User: Which surface does the nanobody cover on this target, a YlxM family DNA-binding protein from Bacillota?

Target: MGKFERMALLSDFYGDLLTERQQEVIRFYYEQDLSLGEIAEHLNITRQAVHDILKRAERALEHYEEKLRLLDSFLKEKGASDPQEGR

Starting nanobody: QVQLQESGGGLVQPGGSLRLSCAASGFTFSRYGMSWVRQAPGEGREWVSYISRSGSYTYYADSVKGRFTIARDNVKNTLYLLMDSLKSDDTAVYYCARLRRKTPSNLFGGLYDVWGQGTQVTVSS

Structure prediction before any mutation:
Amino acid sequence: MGKFERMALLSDFYGDLLTERQQEVIRFYYEQDLSLGEIAEHLNITRQAVHDILKRAERALEHYEEKLRLLDSFLKEKGASDPQEGR
Amino acid sequence: QVQLQESGGGLVQPGGSLRLSCAASGFTFSRYGMSWVRQAPGEGREWVSYISRSGSYTYYADSVKGRFTIARDNVKNTLYLLMDSLKSDDTAVYYCARLRRKTPSNLFGGLYDVWGQGTQVTVSS
């Protein structure tokens, strides 16, 4: 699973646990494919601020996954349906 | 009155096709990832497919890969499952399910928090 796919799924699970600004930055970057510069212009903040918000949001999403394991549980259900079990 | 309502099920022959729909109402559909989950008689629920809230990412159970296509229309608030090359093993009640979003006040609970009533798909020769 690629990083963009992983972050999109984690945001689907845990997005409401992020601050409103973190949610905006995650959505713009991972779902709408905006660059850091484009997000910065849209939000009227610096490019470095966008980068810092994004990094903190990513860490928060991974932290919630470490505690709650929803993505891992979701992937294990797919793994439980692999060819060895389905045949 | 959050609701999910499936439609489009029916009786088809093996190798046939069906298109399931799931109409969402009472909530902001585009904020939620969505799944199709099925349950055959006398069995537990089996996850079928997932689509991210934007529709950009899709995932399928191995048993349906290459045959089923999940899609969503966030303007019409509708989730779809296009089923091709149906087999008898696909016979089940198909549910659409809304992925639970975790909040500070609700960190626990099942993976899905809203379910439709289901639509029957029967594949029989």

Reply: The modelled site is mostly helical. It combines hydrophobic target residues such as Leu9, Phe13, Leu17 and Phe74 with acidic ones such as Asp12, Glu31 and, in a loop, Asp33. The starting nanobody itself has no reliable placement. All structures and changes in binding here come from computation rather than experiment. Numbering is sequential along each chain, not by an antibody scheme.

User: What does Y50A+L111Q do?

Reply: The pair is predicted to impair binding. It removes an aromatic ring from CDR2 and makes a CDR3 leucine polar. Neither design is placed reliably, so contacts cannot explain the result, and neither edit can be blamed alone. The start remains the current lead.

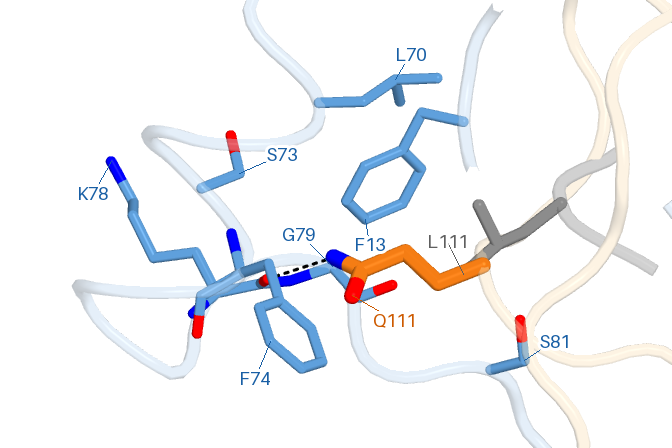
L111Q is shown near target Phe13, Leu70 and Phe74, with the old side chain gray, the new one orange and target residues blue. The close-ups each come from a single predicted structure, whose polar contacts are dashed; the text follows the consensus of the predictions, so the two can differ.

User: How about Y57R?

Reply: This too is predicted to impair binding, and it is dropped. A CDR2 aromatic gives way to a flexible, positive side chain, but there are no trustworthy contacts to compare.

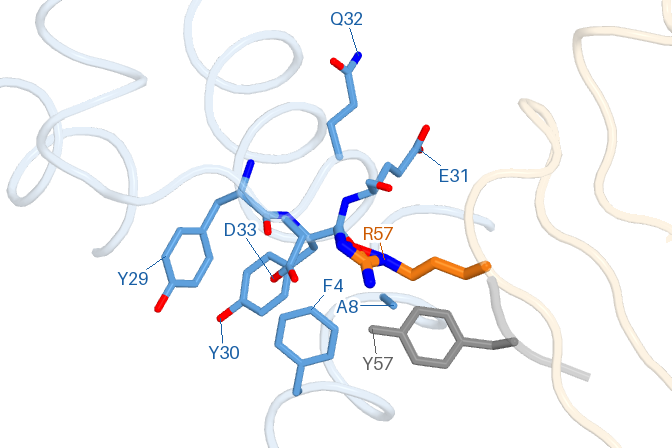
Y57R is shown with target Phe4, Ala8 and Tyr30.

User: And R53Y+R101H?

Reply: The prediction is impaired binding, so the start stays. Arginines leave CDR2 and CDR3 together. Losing positive charge might be unfavorable at an acidic site, but the placement is too uncertain to tell.

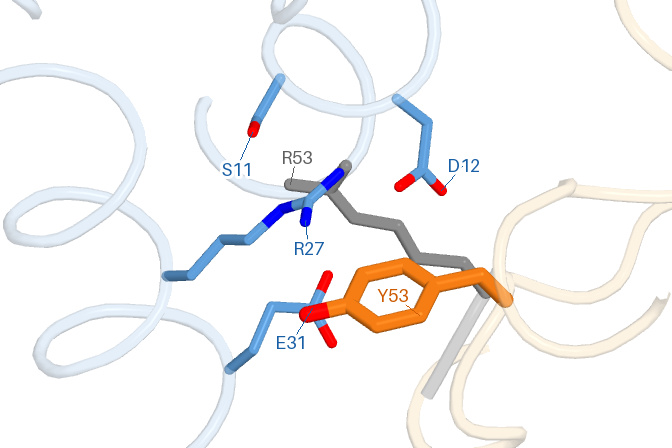
R53Y is shown with target Asp12, Arg27 and Glu31.

User: What happens with S56K?

Reply: S56K is predicted to improve binding, and this variant becomes the current lead. The nanobody now has a well-defined position. Its Lys56, in CDR2, forms a salt bridge with target Asp33, hydrogen-bonds to the backbone of Tyr30 and lies against Glu31. Lysine probably suits this acidic patch by offering reach and charge that serine lacks.

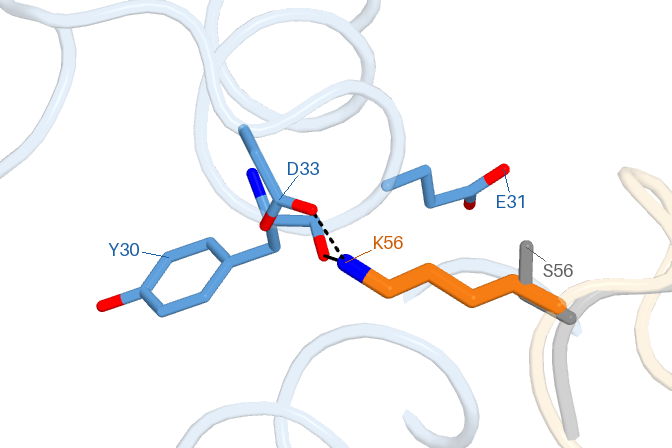
S56K is shown with target Tyr30, Glu31 and Asp33.

User: What does Y50N do to that design?

Reply: It is predicted to impair binding severely, so tyrosine stays. The binder's Tyr50 rests against target Leu9 and Phe74 and hydrogen-bonds to Asp12. With asparagine, the complex can no longer be modelled reliably. A small amide is likely a poor substitute for a ring against those hydrophobic residues.

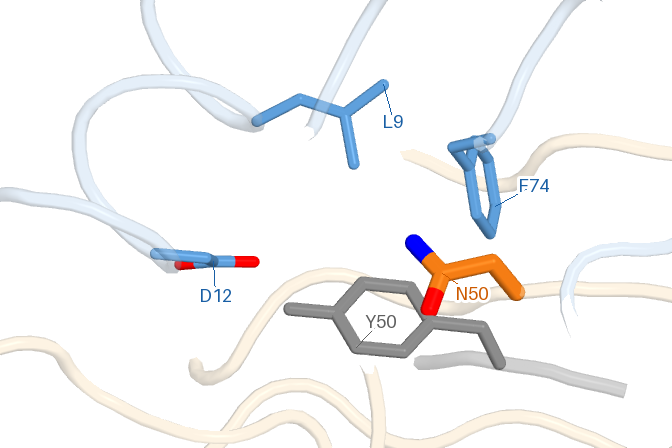
Y50N is shown with target Leu9, Asp12 and Phe74.

User: And T58Y?

Reply: A large impairment of binding is predicted, and the edit is discarded. Thr58 in CDR2 has no consistent contact with the target, yet a bulky tyrosine there leaves the nanobody's position uncertain. The contacts do not explain why.

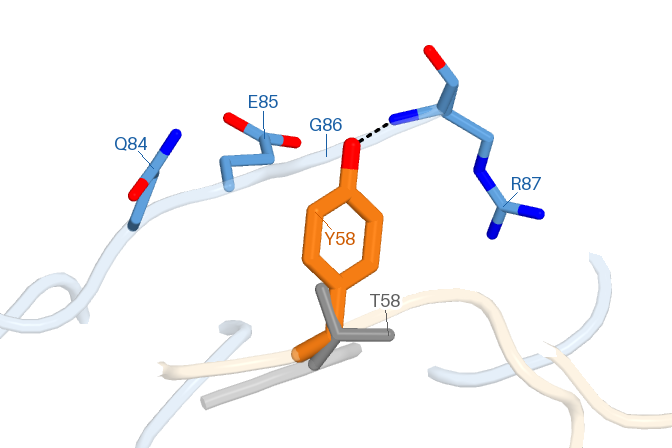
T58Y is shown with target Gln84, Glu85 and Arg87.

User: How does R53K fare?

Reply: It is predicted to impair binding, so Arg53 stays in CDR2. Both side chains hydrogen-bond to target Ser11 and form salt bridges with Asp12 and Glu31. Lysine loses the contact with target Arg27, though it also avoids that nearby positive charge. Arginine's broad, flat guanidinium group may simply fit between the acids better.

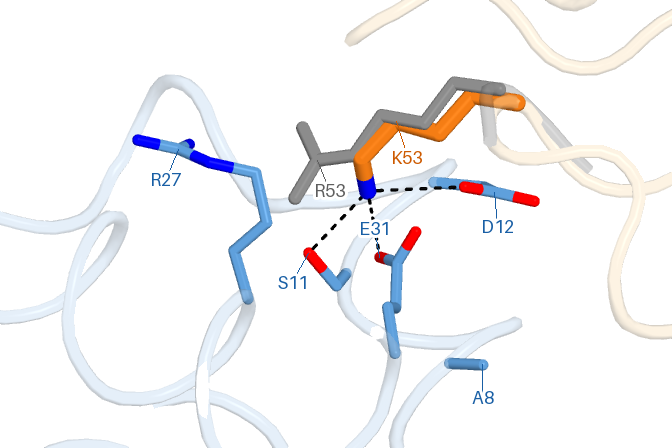
R53K is shown with target Ser11, Asp12, Arg27 and Glu31.

User: What about K102V?

Reply: Binding is predicted to improve greatly, making this the current lead. This CDR3 position keeps its backbone hydrogen bond to the backbone of target Phe13. Lysine lies against Phe13, Tyr14 and Leu70, whereas valine meets Tyr14 and Leu17. A compact, uncharged side chain plausibly suits this hydrophobic patch better.

The nanobody also shifts, which may contribute. Its Trp47, Phe108 and Leu111 gain contacts with target Glu77, Leu68 and Ser73 respectively, and its Arg53 is no longer close to the positive charge of target Arg27.

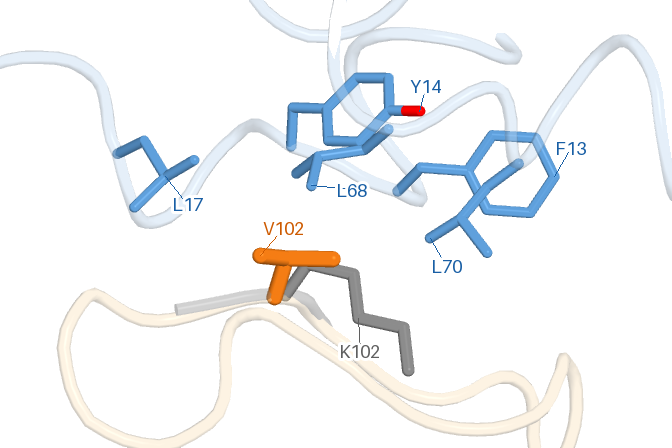
K102V is shown with target Phe13, Tyr14, Leu17 and Leu70.

User: What does S52V do?

Reply: It is predicted to improve binding and is carried forward. Ser52 in CDR2 only grazes target Asp12, while valine sits against Leu9, probably extending the hydrophobic contact. Elsewhere, binder Arg53 gains a backbone hydrogen bond to target Asp12. The gain comes despite binder Tyr57 losing its hydrogen bond to the target's Tyr30 backbone and binder Lys65 approaching the like charge of target Lys78.

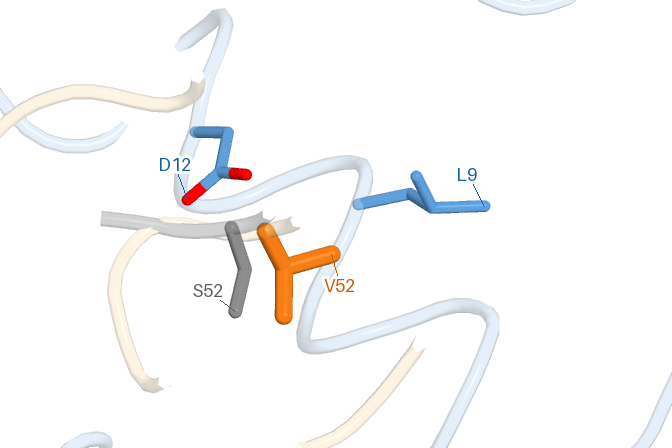
S52V is shown with target Leu9 and Asp12.

User: And Y57F+L99F?

Reply: Together they are predicted to impair binding, and neither is kept. Binder Phe57 covers target Phe4, Glu5 and Ala8, as tyrosine does. In CDR3, replacing Leu99 with the larger phenylalanine keeps contact with target Phe13 but trades Asp12 for Phe74, and binder Leu111 loses touch with Phe13. Crowding there is possible, but the effects of the two edits cannot be separated.

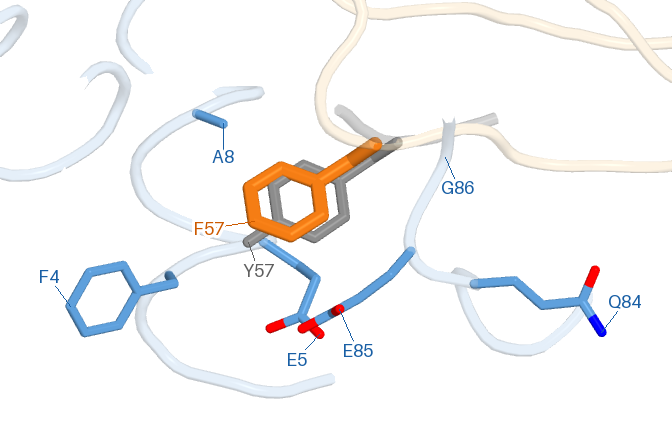
Y57F is shown with target Phe4, Glu5 and Ala8.

User: How does Y50H compare with the current lead?

Reply: Predicted binding is about the same, so Tyr50 stays. Histidine keeps the contact with target Phe74 but loses Leu9 and the hydrogen bond to Asp12, while binder Arg101 gains a hydrogen bond to the Asp12 backbone. Set beside the alanine and asparagine variants, this suggests that a ring at position 50 matters more than tyrosine's hydroxyl.

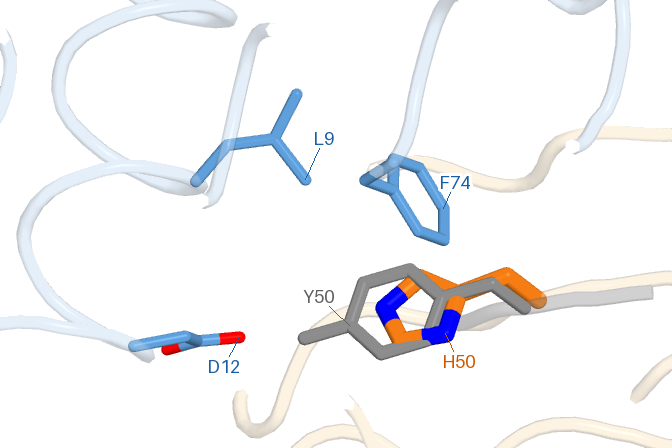
Y50H is shown with target Leu9, Asp12 and Phe74.

User: What about S54Y?

Reply: It leaves predicted binding essentially unchanged and is not adopted. Ser54 in CDR2 touches target Glu31, and tyrosine reaches Ala8 as well. Binder Asp62 gains a salt bridge with target Lys78, but binder Lys56 loses its hydrogen bond to the Tyr30 backbone. The gains and losses may cancel.

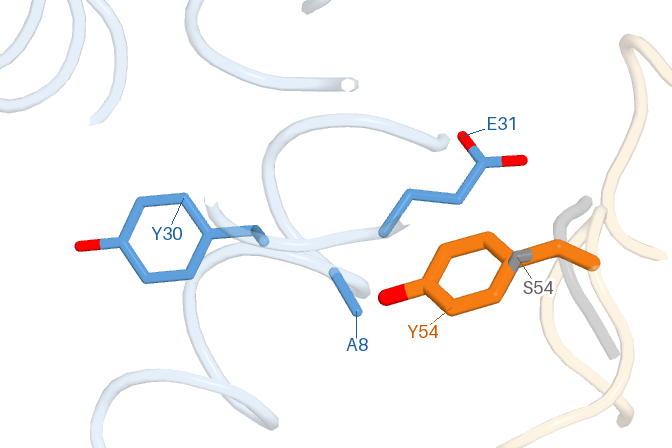
S54Y is shown with target Ala8, Tyr30 and Glu31.

User: And Y112F?

Reply: No real change in binding is predicted, and the current lead stands. Tyr112 in CDR3 only brushes target Phe74, and phenylalanine makes no lasting contact, so the hydroxyl seems to contribute little.

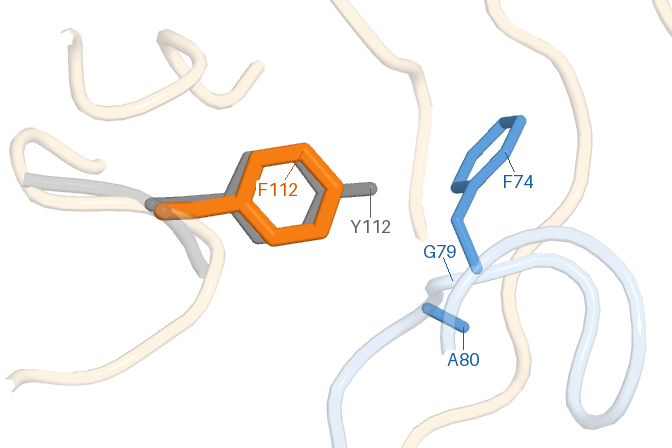
Y112F is shown with target Phe74, Gly79 and Ala80.

User: What happens with R101P+L111Y?

Reply: This CDR3 pair is predicted to improve binding, and both edits join the current lead. Binder Pro101 still touches target Asp16, though without arginine's salt bridge. Where binder Leu111 meets target Phe13, tyrosine instead lies against Phe74 and hydrogen-bonds to its backbone and to Glu77. Binder Lys56 also gains a hydrogen bond to the target's Glu31 backbone. Proline may stiffen the loop and tyrosine may anchor it, but neither can be credited alone.

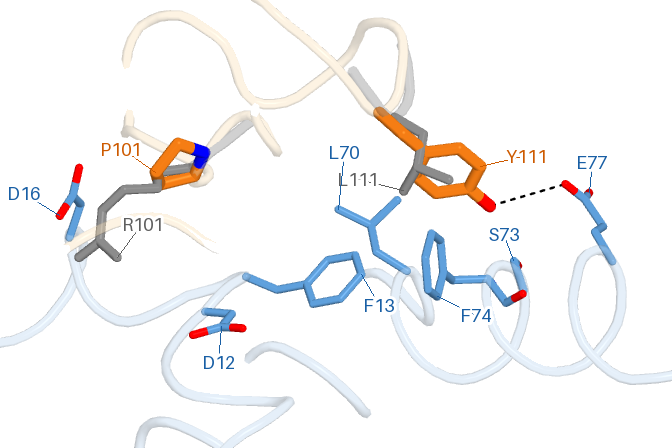
R101P+L111Y is shown with target Phe13, Asp16, Phe74 and Glu77.

User: How does Y59F fare?

Reply: Predicted binding holds about level, and Tyr59 stays in CDR2. Removing its hydroxyl costs the hydrogen bond and contact with target Glu5, while the ring remains against Leu9. That hydrogen bond therefore looks dispensable.

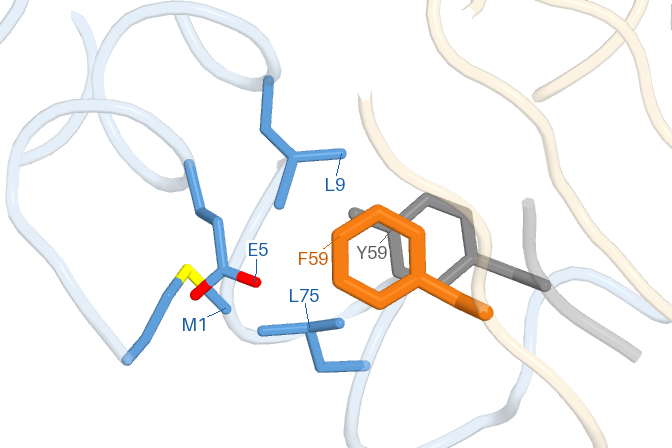
Y59F is shown with target Glu5 and Leu9.

User: And Y111G+Y112F?

Reply: The pair makes little difference to predicted binding and is not kept. Glycine gives up all of binder Tyr111's interactions with target Phe74 and Glu77, and position 112 loses its faint contact. The nanobody shifts, bringing its Tyr59 against target Phe74 and its Val102 against Leu68, while its Arg53 loses the salt bridge to Glu31. Tyr111 thus appears nonessential, perhaps because the new contacts compensate.

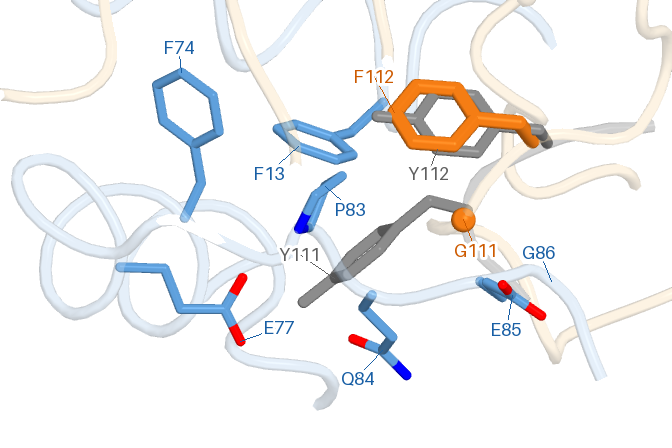
Y111G+Y112F is shown with target Phe13, Phe74 and Glu77.

User: Which design is best overall?

Reply: It is the variant carrying S52V+S56K+R101P+K102V+L111Y. These edits are predicted to improve binding greatly over the start, and the interface is modelled with confidence.

Final nanobody: QVQLQESGGGLVQPGGSLRLSCAASGFTFSRYGMSWVRQAPGEGREWVSYIVRSGKYTYYADSVKGRFTIARDNVKNTLYLLMDSLKSDDTAVYYCARLRPVTPSNLFGGYYDVWGQGTQVTVSS

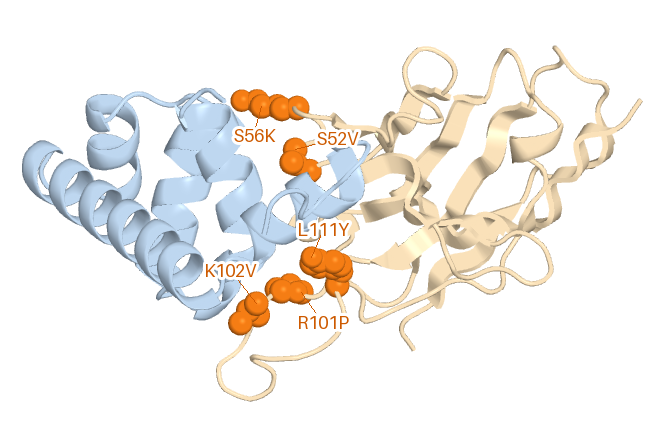
The whole final complex is shown with the target pale blue, the binder pale orange and side chains that differ from the start as orange spheres.

User: What does this target want from a binder?

Reply: The predictions favor long, positive CDR2 side chains facing the target's acids: arginine at 53 for Asp12 and Glu31, and lysine at 56 for Asp33. They favor compact hydrophobic residues on the nonpolar patches, with valine at 52 against target Leu9 and valine at 102 against Tyr14 and Leu17. Binder position 50 appears to need a ring, tyrosine or histidine, against target Phe74. Binder Pro101 and Tyr111 are favored as a pair, although Tyr111 seems replaceable, and positions 54, 59 and 112 tolerate the edits tried.

The predictions argue against asparagine at binder position 50, lysine at 53 or 102, arginine at 57, tyrosine at 58, and phenylalanines at 57 and 99 together. Overall, they favor matching each side chain's shape and charge to its patch of the target over simply adding contacts.